A lone lysine stands out at this site on a chemotaxis protein from Alphaproteobacteria: it is the only positive charge on a mostly helical surface of acidic, polar and hydrophobic side chains. The binder designed against it is a nanobody. All structures here are models, and every effect on binding comes from calculation rather than experiment.

Target sequence: MGHIPSVKIDAAPGELIDKITILEIKAERIDDAMKRANVTYELATLTNALNLAIETSEQISDLSDRLKAVNERLWETEDAIRECESRQDFGQVFIDLARSVYRLNDVRSDIKRSINMLLGARIIEEKSYSDY

Starting nanobody: EVQLVESGGGLVQPGGSLRLSCAASGFTSKIKTMGWFRQAPGQEREFVALINVRVGSTDYSDSARGRFTISRDNAKNTVYLQMNSLKPEDTGVYFCAATNLRFGFREKNIHYWGQGTQVTVSS

A model of the two together, with the target as the first chain:
């Protein structure tokens, strides 16, 4: 019972994959060599932890690709919002961008939930009553 | 549909270096990870190194870390394994491997294998 490690990776694989996709975007887009090296190190570390913790599948790979695409759209939308802020332009474009953030985050949450559901039974069984 | 062709294996003295190459051809657009496994006689095939083909992040087995470097030439669709400070225990057949899966660079998850190239470290 008290043998569950403090990591809790099994409890939130969707959160780990979400972070991995964000680190991938950072590695592709950040120009500062030091920041990119730090990102790449963290990316490798988390990817290795995930590879040890889960049984992968094409379904997980597809969901992860969709999650990355949503996070890329969020990155671009947030950049566009910052440009509106720099010009003090809070017109219809700004409003549309802000509403897009809500819609994209809903999609992101749905994908993370799908990942958790797909992996949850296997991980939960090691943690829960698969020992019945 | 996807072919992986290794080259660069051979006989080398302890402490020496070799550079393995793996050229990928065919429908490679879905490949997410490439890398290397090796197999000594009588042993199971073991992971050596991997590279994510898009972002270029790498990982290594404990035995390879610090001595081996994996890299990729995007223009040539080719992956390299630079092996330095070679030891007799590095002897084996080195297989190029590729997968369309995002995670789990393990033998059972590999979609494409090369034919293997022999590396022999002996005096």
């Amino acid at each position: 019972m008290g043998h569950i490690p403090s990591v809790k990776i099994d409890a939130a694989p969707g959160e780990l994959i979400d972070k991995i996709t964000i680190l991938e975007i950072k590695a592709e887009r950040i120009d500062d060599a030091m920041k990119r090296a730090n990102v790449t190190y963290e990316l490798a570390t988390l990817t290795n932890a995930l590879n040890l913790a889960i049984e992968t599948s094409e379904q997980i790979s597809d969901l992860s690709d969709r999650l990355k695409a949503v996070n890329e759209r969020l990155w671009e939308t947030e950049d566009a919002i910052r440009e509106c802020e720099s010009r003090q332009d809070f017109g219809q474009v700004f409003i549309d961008l802000a509403r897009s953030v809500y819609r994209l985050n809903d999609v992101r949450s749905d994908i993370k939930r799908s990942i958790n559901m797909l992996l949850g039974a296997r991980i939960i069984e090691e943690k829960s009553y698969s020992d019945y | 549909e996807v072919q992986l062709v290794e080259s660069g294996g051979g006989l080398v003295q302890p402490g020496g270096s070799l550079r393995l190459s793996c050229a990928a051809s065919g429908f490679t657009s879905k490949i997410k990870t490439m890398g290397w496994f090796r197999q000594a006689p009588g042993q199971e095939r073991e992971f050596v190194a991997l590279i994510n083909v898009r972002v270029g992040s790498t990982d290594y087995s404990d035995s390879a870390r610090g001595r081996f470097t994996i890299s990729r030439d995007n223009a040539k669709n080719t992956v390299y394994l630079q092996m330095n400070s070679l030891k007799p225990e590095d002897t084996g057949v080195y297989f190029c491997a590729a997968t369309n899966l995002r995670f789990g660079f393990r033998e059972k998850n590999i979609h494409y294998w090369g034919q293997g190239t022999q590396v022999t470290v002996s005096s």

Residues are numbered sequentially along each chain, not by an antibody scheme. At the start, the nanobody's CDR1 reaches the target's Asp65, CDR2 lies near Glu28 and that lysine, Lys68, and CDR3 covers a hydrophobic patch and its polar rim. Each variant is compared with the parent sequence, the best design up to that point.

## Arg106 to Thr

The binder's Arg106, in CDR3, hydrogen bonds to the backbone of the target's Asn51. Replacing it with threonine is predicted to be harmless, though no improvement, so the parent sequence stays. Thr106 makes no lasting contact, which suggests that the bond contributes little.

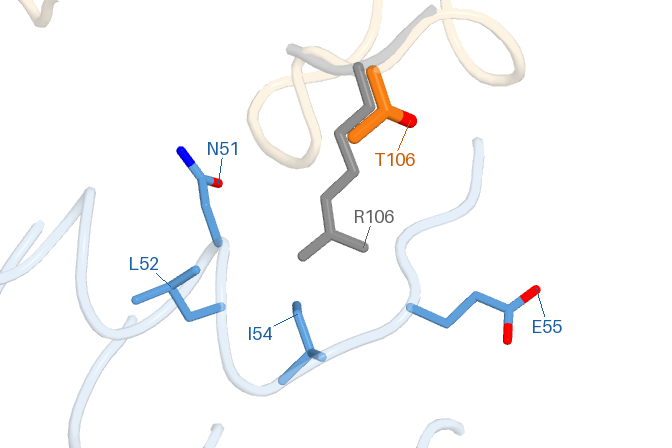
Arg106 to Thr, with the old side chain in gray, the new one in orange and target residues, including Asn51 and Glu55, in blue. In every panel, a dashed line is a polar contact in that particular model; some don't hold up in repeat predictions, and the text doesn't count them.

## Ser57 to Tyr

In CDR2, Ser57 only grazes the target's Thr40 and Leu43. The tyrosine variant comes out ahead in the prediction and becomes the parent sequence. Its ring lies against the target's Leu43, Ala44 and Thr47, probably burying helix surface that serine is too short to cover.

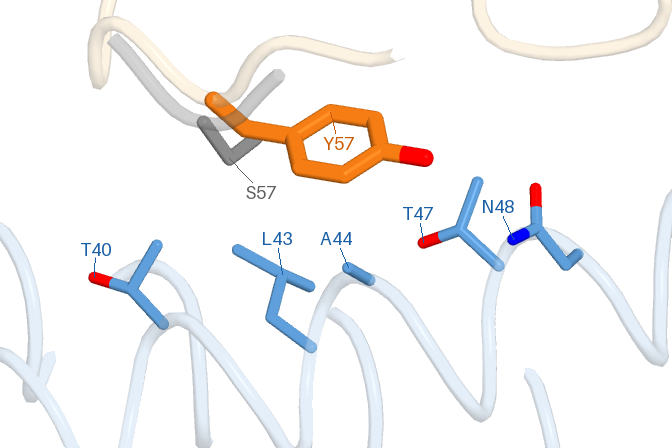
Ser57 to Tyr beside the target's Thr40, Leu43, Ala44 and Thr47.

## Phe103 to Met

Phe103 of CDR3 nestles among the target's Ile17, Ile20, Thr47, Leu50 and Ile60, with a backbone hydrogen bond to Thr56. Methionine here is predicted to be harmful. It retains only Ile17 and Leu50, although the binder's His111 gains a hydrogen bond to the target's Glu58. The flexible chain seems to replace the ring's packing only in part.

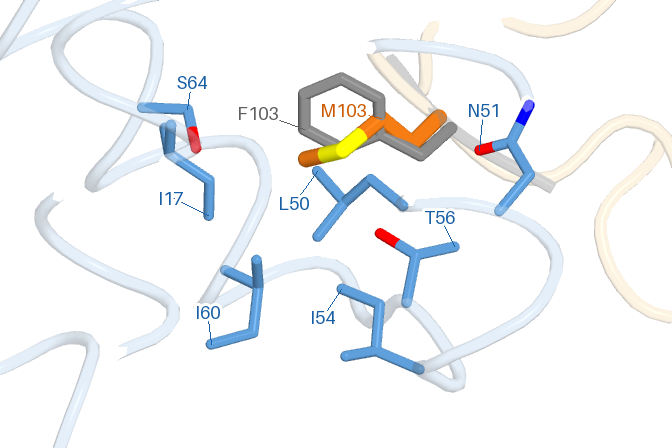
Phe103 to Met among the target's Ile17, Leu50, Thr56 and Ile60.

## Arg54 to Ser

Arg54 in CDR2 forms a salt bridge with the target's Glu28 but also sits near its positive Lys68. Serine is predicted to be tolerated, without a gain, and is not kept. Ser54 hydrogen bonds to Glu28, and the bond from binder His111 to target Glu58 appears again. Losing an attraction and a repulsion together may roughly cancel out.

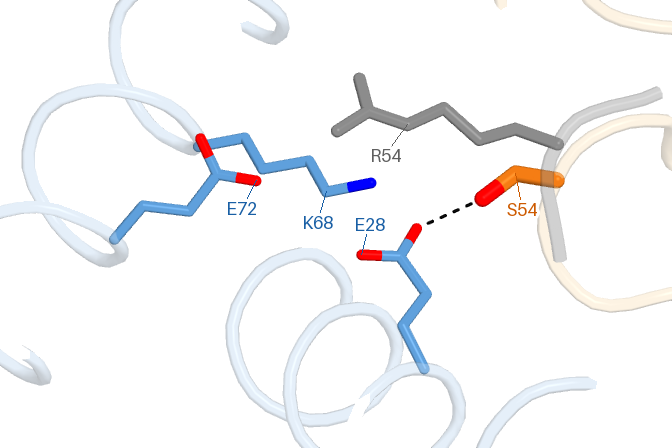
Arg54 to Ser near the target's Glu28, Lys68 and Glu72.

## Arg102 to Tyr and Phe103 to Ile

The binder's Arg102, in CDR3, forms salt bridges with the target's Glu24 and Asp65 and rests against Ser61 and Ser64, while its neighbor Phe103 occupies the hydrophobic patch. With both replaced, the nanobody is expected to be a far weaker binder. The model cannot place it reliably, so there are no new contacts to read. Losing the salt bridges is a plausible cause, but the mutations are not separated.

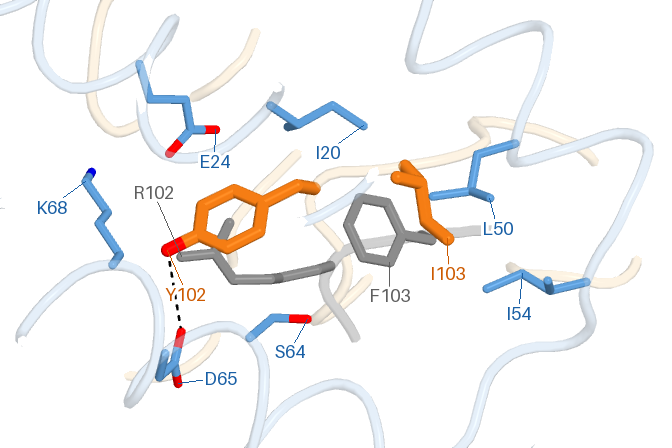
Arg102 to Tyr and Phe103 to Ile, with the target's Glu24, Leu50, Ile54 and Asp65.

## Phe103 to Tyr and Arg106 to His

This variant adds a hydroxyl to the binder's ring in the hydrophobic patch and replaces the arginine that bonds to the target's Asn51. It comes out behind in the prediction. Tyr103 hydrogen bonds to the target's Ser64 and keeps Leu50 and Ile60, but leaves Ile17, Ile20 and Thr47. His106 finds no stable partner. Since threonine is tolerated at 106, the tyrosine is the likelier cause, though neither mutation is tested alone.

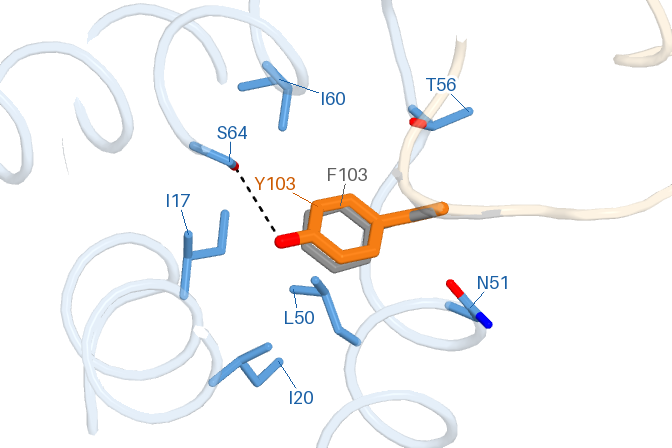
Phe103 to Tyr among the target's Ile17, Ile20, Leu50, Ile60 and Ser64.

## His111 to Asn

His111, near the end of CDR3, only brushes the target's Glu58 in the parent sequence. The change to asparagine is predicted to be damaging. Asn111 has no persistent contact with the target. Histidine hydrogen bonds to Glu58 in some other variants, so the shorter side chain may forfeit a useful reach.

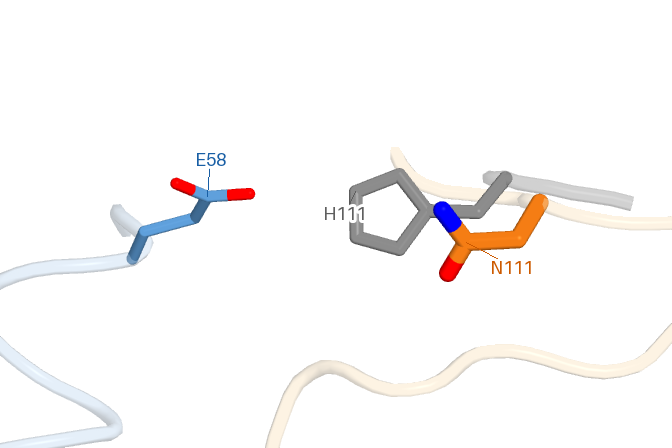
His111 to Asn beside the target's Glu58.

## Asn100 to Asp

Asn100 in CDR3 makes only glancing contact with the target's Ser61. Aspartate, similar in shape but negatively charged, is predicted to be helpful and joins Tyr57 in the parent sequence. It touches Ser61 just as lightly, so the contacts do not explain the gain.

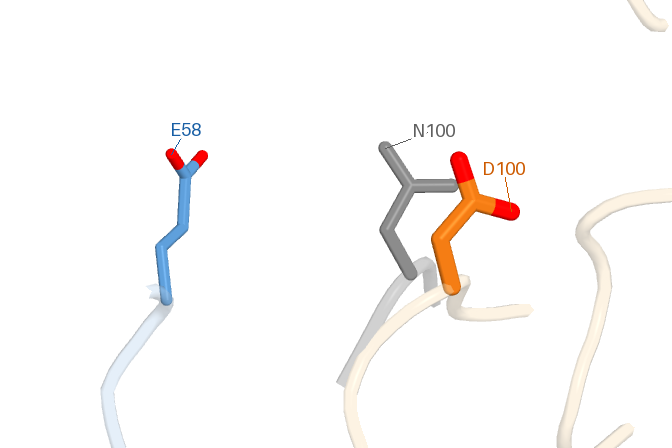
Asn100 to Asp, shown with the target's Glu58.

## Tyr57 to Gly

Glycine removes the binder side chain that covers the target's Leu43, Ala44 and Thr47. This variant comes out far behind in the prediction. Gly57 holds no steady contact, supporting the idea that the ring's packing matters. Glycine may also loosen CDR2.

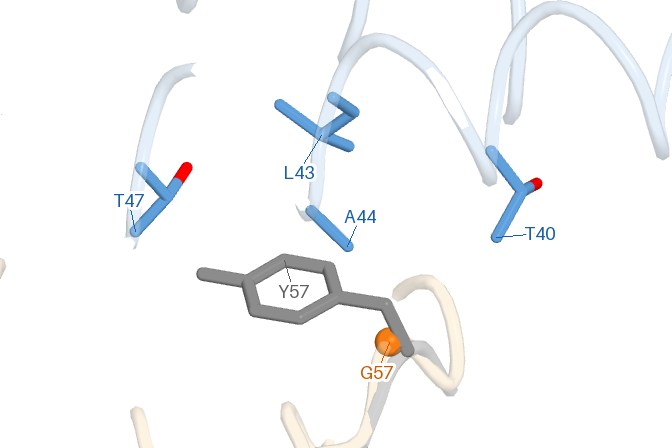
Tyr57 to Gly facing the target's Thr40, Leu43, Ala44 and Thr47.

## Gly104 to Val

Gly104 in CDR3 uses its backbone to hydrogen bond with the target's Asn51. Putting valine here is predicted to be harmful. Val104 leans on the target's Thr56 and no longer makes that bond. The binder's Arg106 picks up a bond to Asn51, and its Phe103 trades the target's Thr47 for Ser64. A branched side chain probably nudges the loop out of its preferred shape.

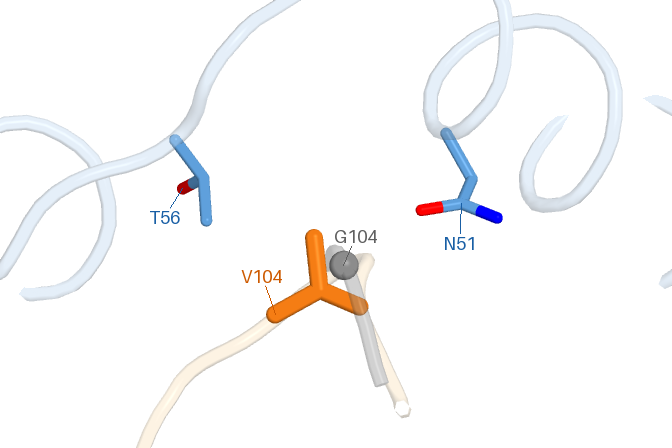
Gly104 to Val with the target's Asn51 and Thr56.

## Asp59 to Trp and Phe103 to Thr

Asp59 of CDR2 rests on the target's Asn48, and Phe103 of CDR3 fills the hydrophobic patch. Enlarging the first and shrinking the second is expected to give a weaker binder. Trp59 spreads over the target's Ala44, Thr45 and Asn48, hydrogen bonding to the last. Thr103 keeps only Leu50 from the patch and bonds to Thr56, while the binder's Arg102 rearranges its contacts. Lost packing in CDR3 may outweigh anything the tryptophan adds, but their effects are entangled.

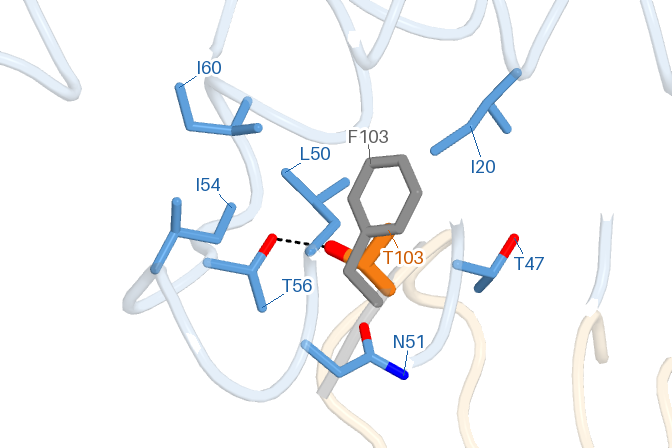
Phe103 to Thr among the target's Ile20, Thr47, Leu50, Thr56 and Ile60.

## Leu101 to Asp and Arg102 to Ile

In CDR3, Leu101 lies against the target's Thr56 and Glu58, and Arg102 pairs with the target's Glu24 and Asp65. The double mutation is predicted to be severely damaging, and no trustworthy bound arrangement emerges. Adding a negative charge and removing a positive one could each hurt on this acidic surface. Both variants that replace Arg102 fare very poorly, which implicates it without isolating it.

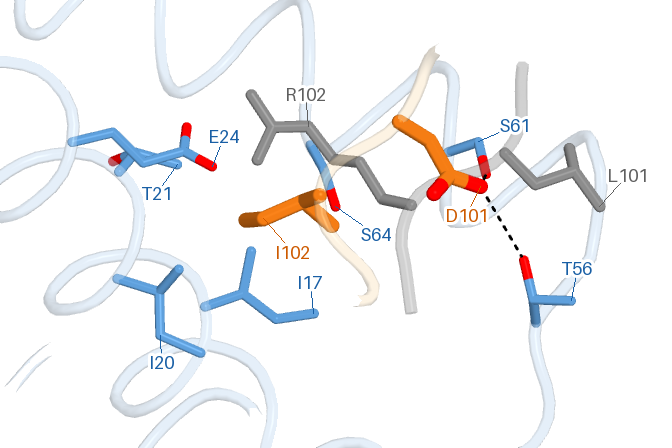
Leu101 to Asp and Arg102 to Ile, with the target's Ile20, Glu24, Thr56 and Ser61.

## Lys32 to His

Lys32 links CDR1 to the target's Asp65 through a salt bridge. The histidine variant comes out behind in the prediction. His32 offers Asp65 a hydrogen bond instead. In CDR2, Arg54 loses its salt bridge to the target's Glu28, while Val55 gains contact with the target's Glu24 and Glu28. A mostly neutral histidine is probably a poorer partner for the carboxylate.

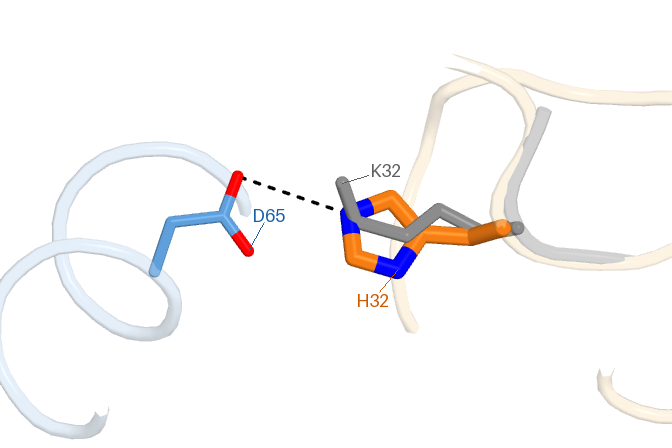
Lys32 to His opposite the target's Asp65.

## Tyr57 to His

Here a smaller, more polar ring replaces the binder's tyrosine over the target's Leu43, Ala44 and Thr47. The result is expected to be a weaker binder. His57 keeps Leu43 and Ala44 but misses Thr47, while the binder's Val55 gains the target's Glu24. Ring size and reach appear to count here.

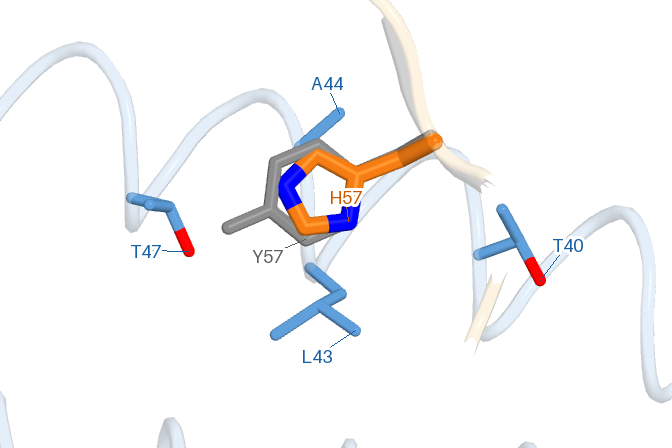
Tyr57 to His beside the target's Leu43, Ala44 and Thr47.

## Val55 to Gln

Val55 in CDR2 touches the target's Ala27 and Leu43. Glutamine is predicted to be harmless but no better, so valine stays. Gln55 contacts the target's Glu24 and Leu43 and hydrogen bonds to Glu28, while the binder's Gly104 loses its bond to the target's Asn51. This mixed surface seems to accept either a polar or a nonpolar partner.

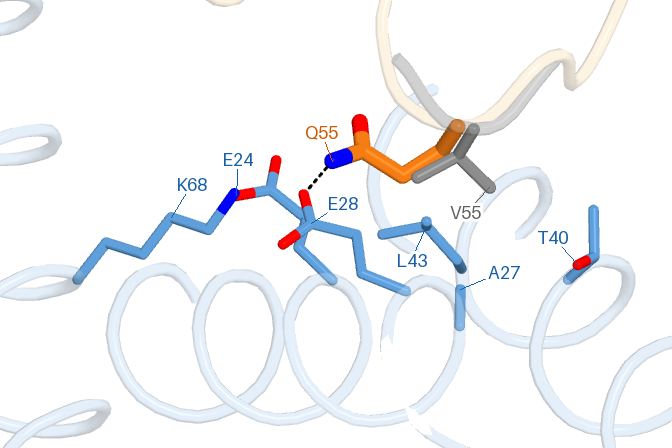
Val55 to Gln near the target's Glu24, Ala27, Glu28 and Leu43.

## Leu101 to Phe and Phe103 to Ile

The binder's Leu101 sits on the target's Thr56 and Glu58, and its Phe103 in the hydrophobic patch. Mutating both effectively moves the aromatic ring along CDR3. The combination is predicted to be advantageous, and both mutations enter the parent sequence.

Phe101 covers the target's Thr56, Ser57, Glu58 and Ser61, while Ile103 touches only Ile54. Between them, the binder's Arg102 gives up backbone bonds to the target's Thr56 and Ser61 and settles against Ile20, Thr21 and Glu24. The loop appears to find a different fit that compensates for losing Phe103, and neither mutation can be credited alone.

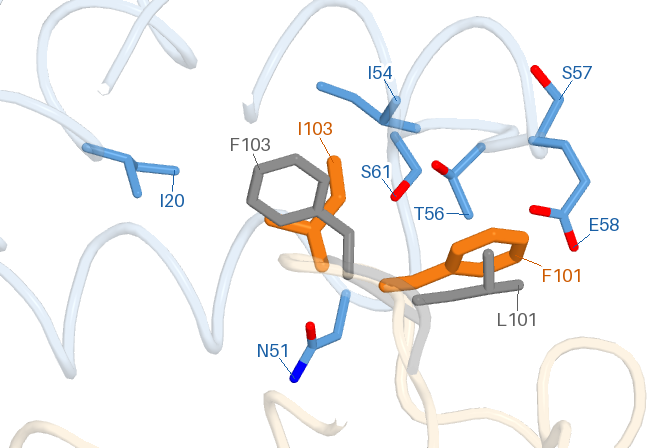
Leu101 to Phe and Phe103 to Ile, with the target's Ile54, Thr56, Ser57, Glu58 and Ser61.

## Tyr57 to Thr and Arg106 to Tyr

The binder's Tyr57 still covers the target's Leu43, Ala44 and Thr47, whereas its Arg106 now only skims the target's Asn51 and Glu55. Changing both is predicted to be harmful. Thr57 touches Thr40, Leu43 and Ala44 but not Thr47, and Tyr106 lies against Asn51 and bonds to its backbone. The binder's Val55 and Arg102 also shed some packing. Given the other results at 57, the missing tyrosine there is the likelier cause.

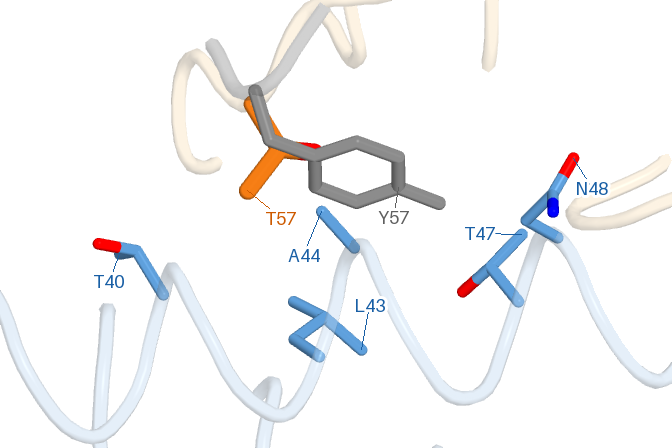
Tyr57 to Thr beside the target's Thr40, Leu43, Ala44 and Thr47.

## Asp59 to Gln

Asp59 in CDR2 contacts the target's Asn48. The glutamine variant comes out level in the prediction and is not carried forward. Gln59 keeps Asn48 and bonds to the backbone of the target's Ala44, and the binder's Tyr57 gains a bond to the target's Thr47. These hydrogen bonds may merely replace ones to water.

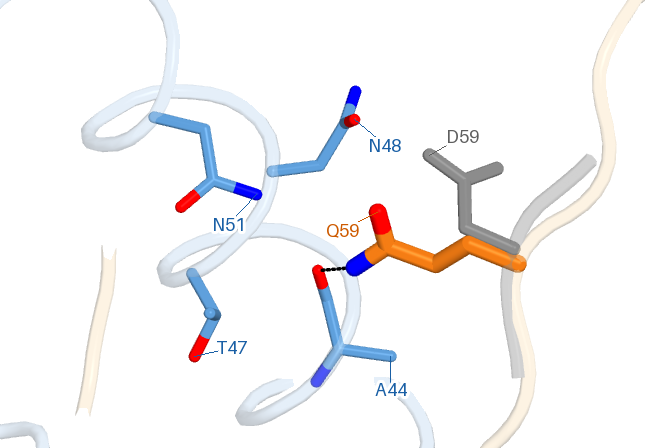
Asp59 to Gln near the target's Ala44, Thr47 and Asn48.

## What this target wants

The best design carries Ser57 to Tyr, Asn100 to Asp, Leu101 to Phe and Phe103 to Ile. It is expected to be a far stronger binder than the starting nanobody, and its interface is modelled with confidence.

Final sequence: EVQLVESGGGLVQPGGSLRLSCAASGFTSKIKTMGWFRQAPGQEREFVALINVRVGYTDYSDSARGRFTISRDNAKNTVYLQMNSLKPEDTGVYFCAATDFRIGFREKNIHYWGQGTQVTVSS

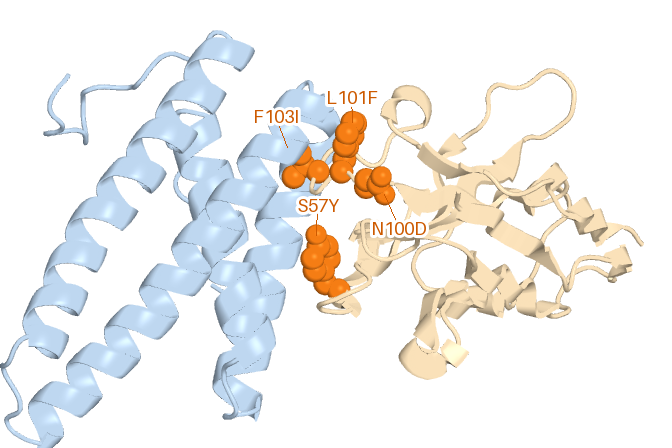
The final complex, with the target in pale blue, the binder in pale orange and the side chains that differ from the start as orange spheres.

The predictions favor positive side chains facing the target's Glu24 and Asp65, supplied by the binder's Arg102 and Lys32. They also favor tyrosine at binder position 57, large enough to span the target's Leu43, Ala44 and Thr47. In CDR3 they prefer glycine at 104, histidine at 111 and, for unclear reasons, aspartate at 100. Positions 101 and 103 are best considered together, since the only favorable replacement of Phe103 is isoleucine accompanied by Phe101.

Binder positions 54, 55, 59 and 106 each accept a polar substitution with little predicted effect, and extra hydrogen bonds do not guarantee a gain. The changes the predictions warn against are shrinking residue 57, putting a branched side chain at 104, removing the ring at 103 without compensating packing in CDR3, and giving up the positive charge at 32 or 102.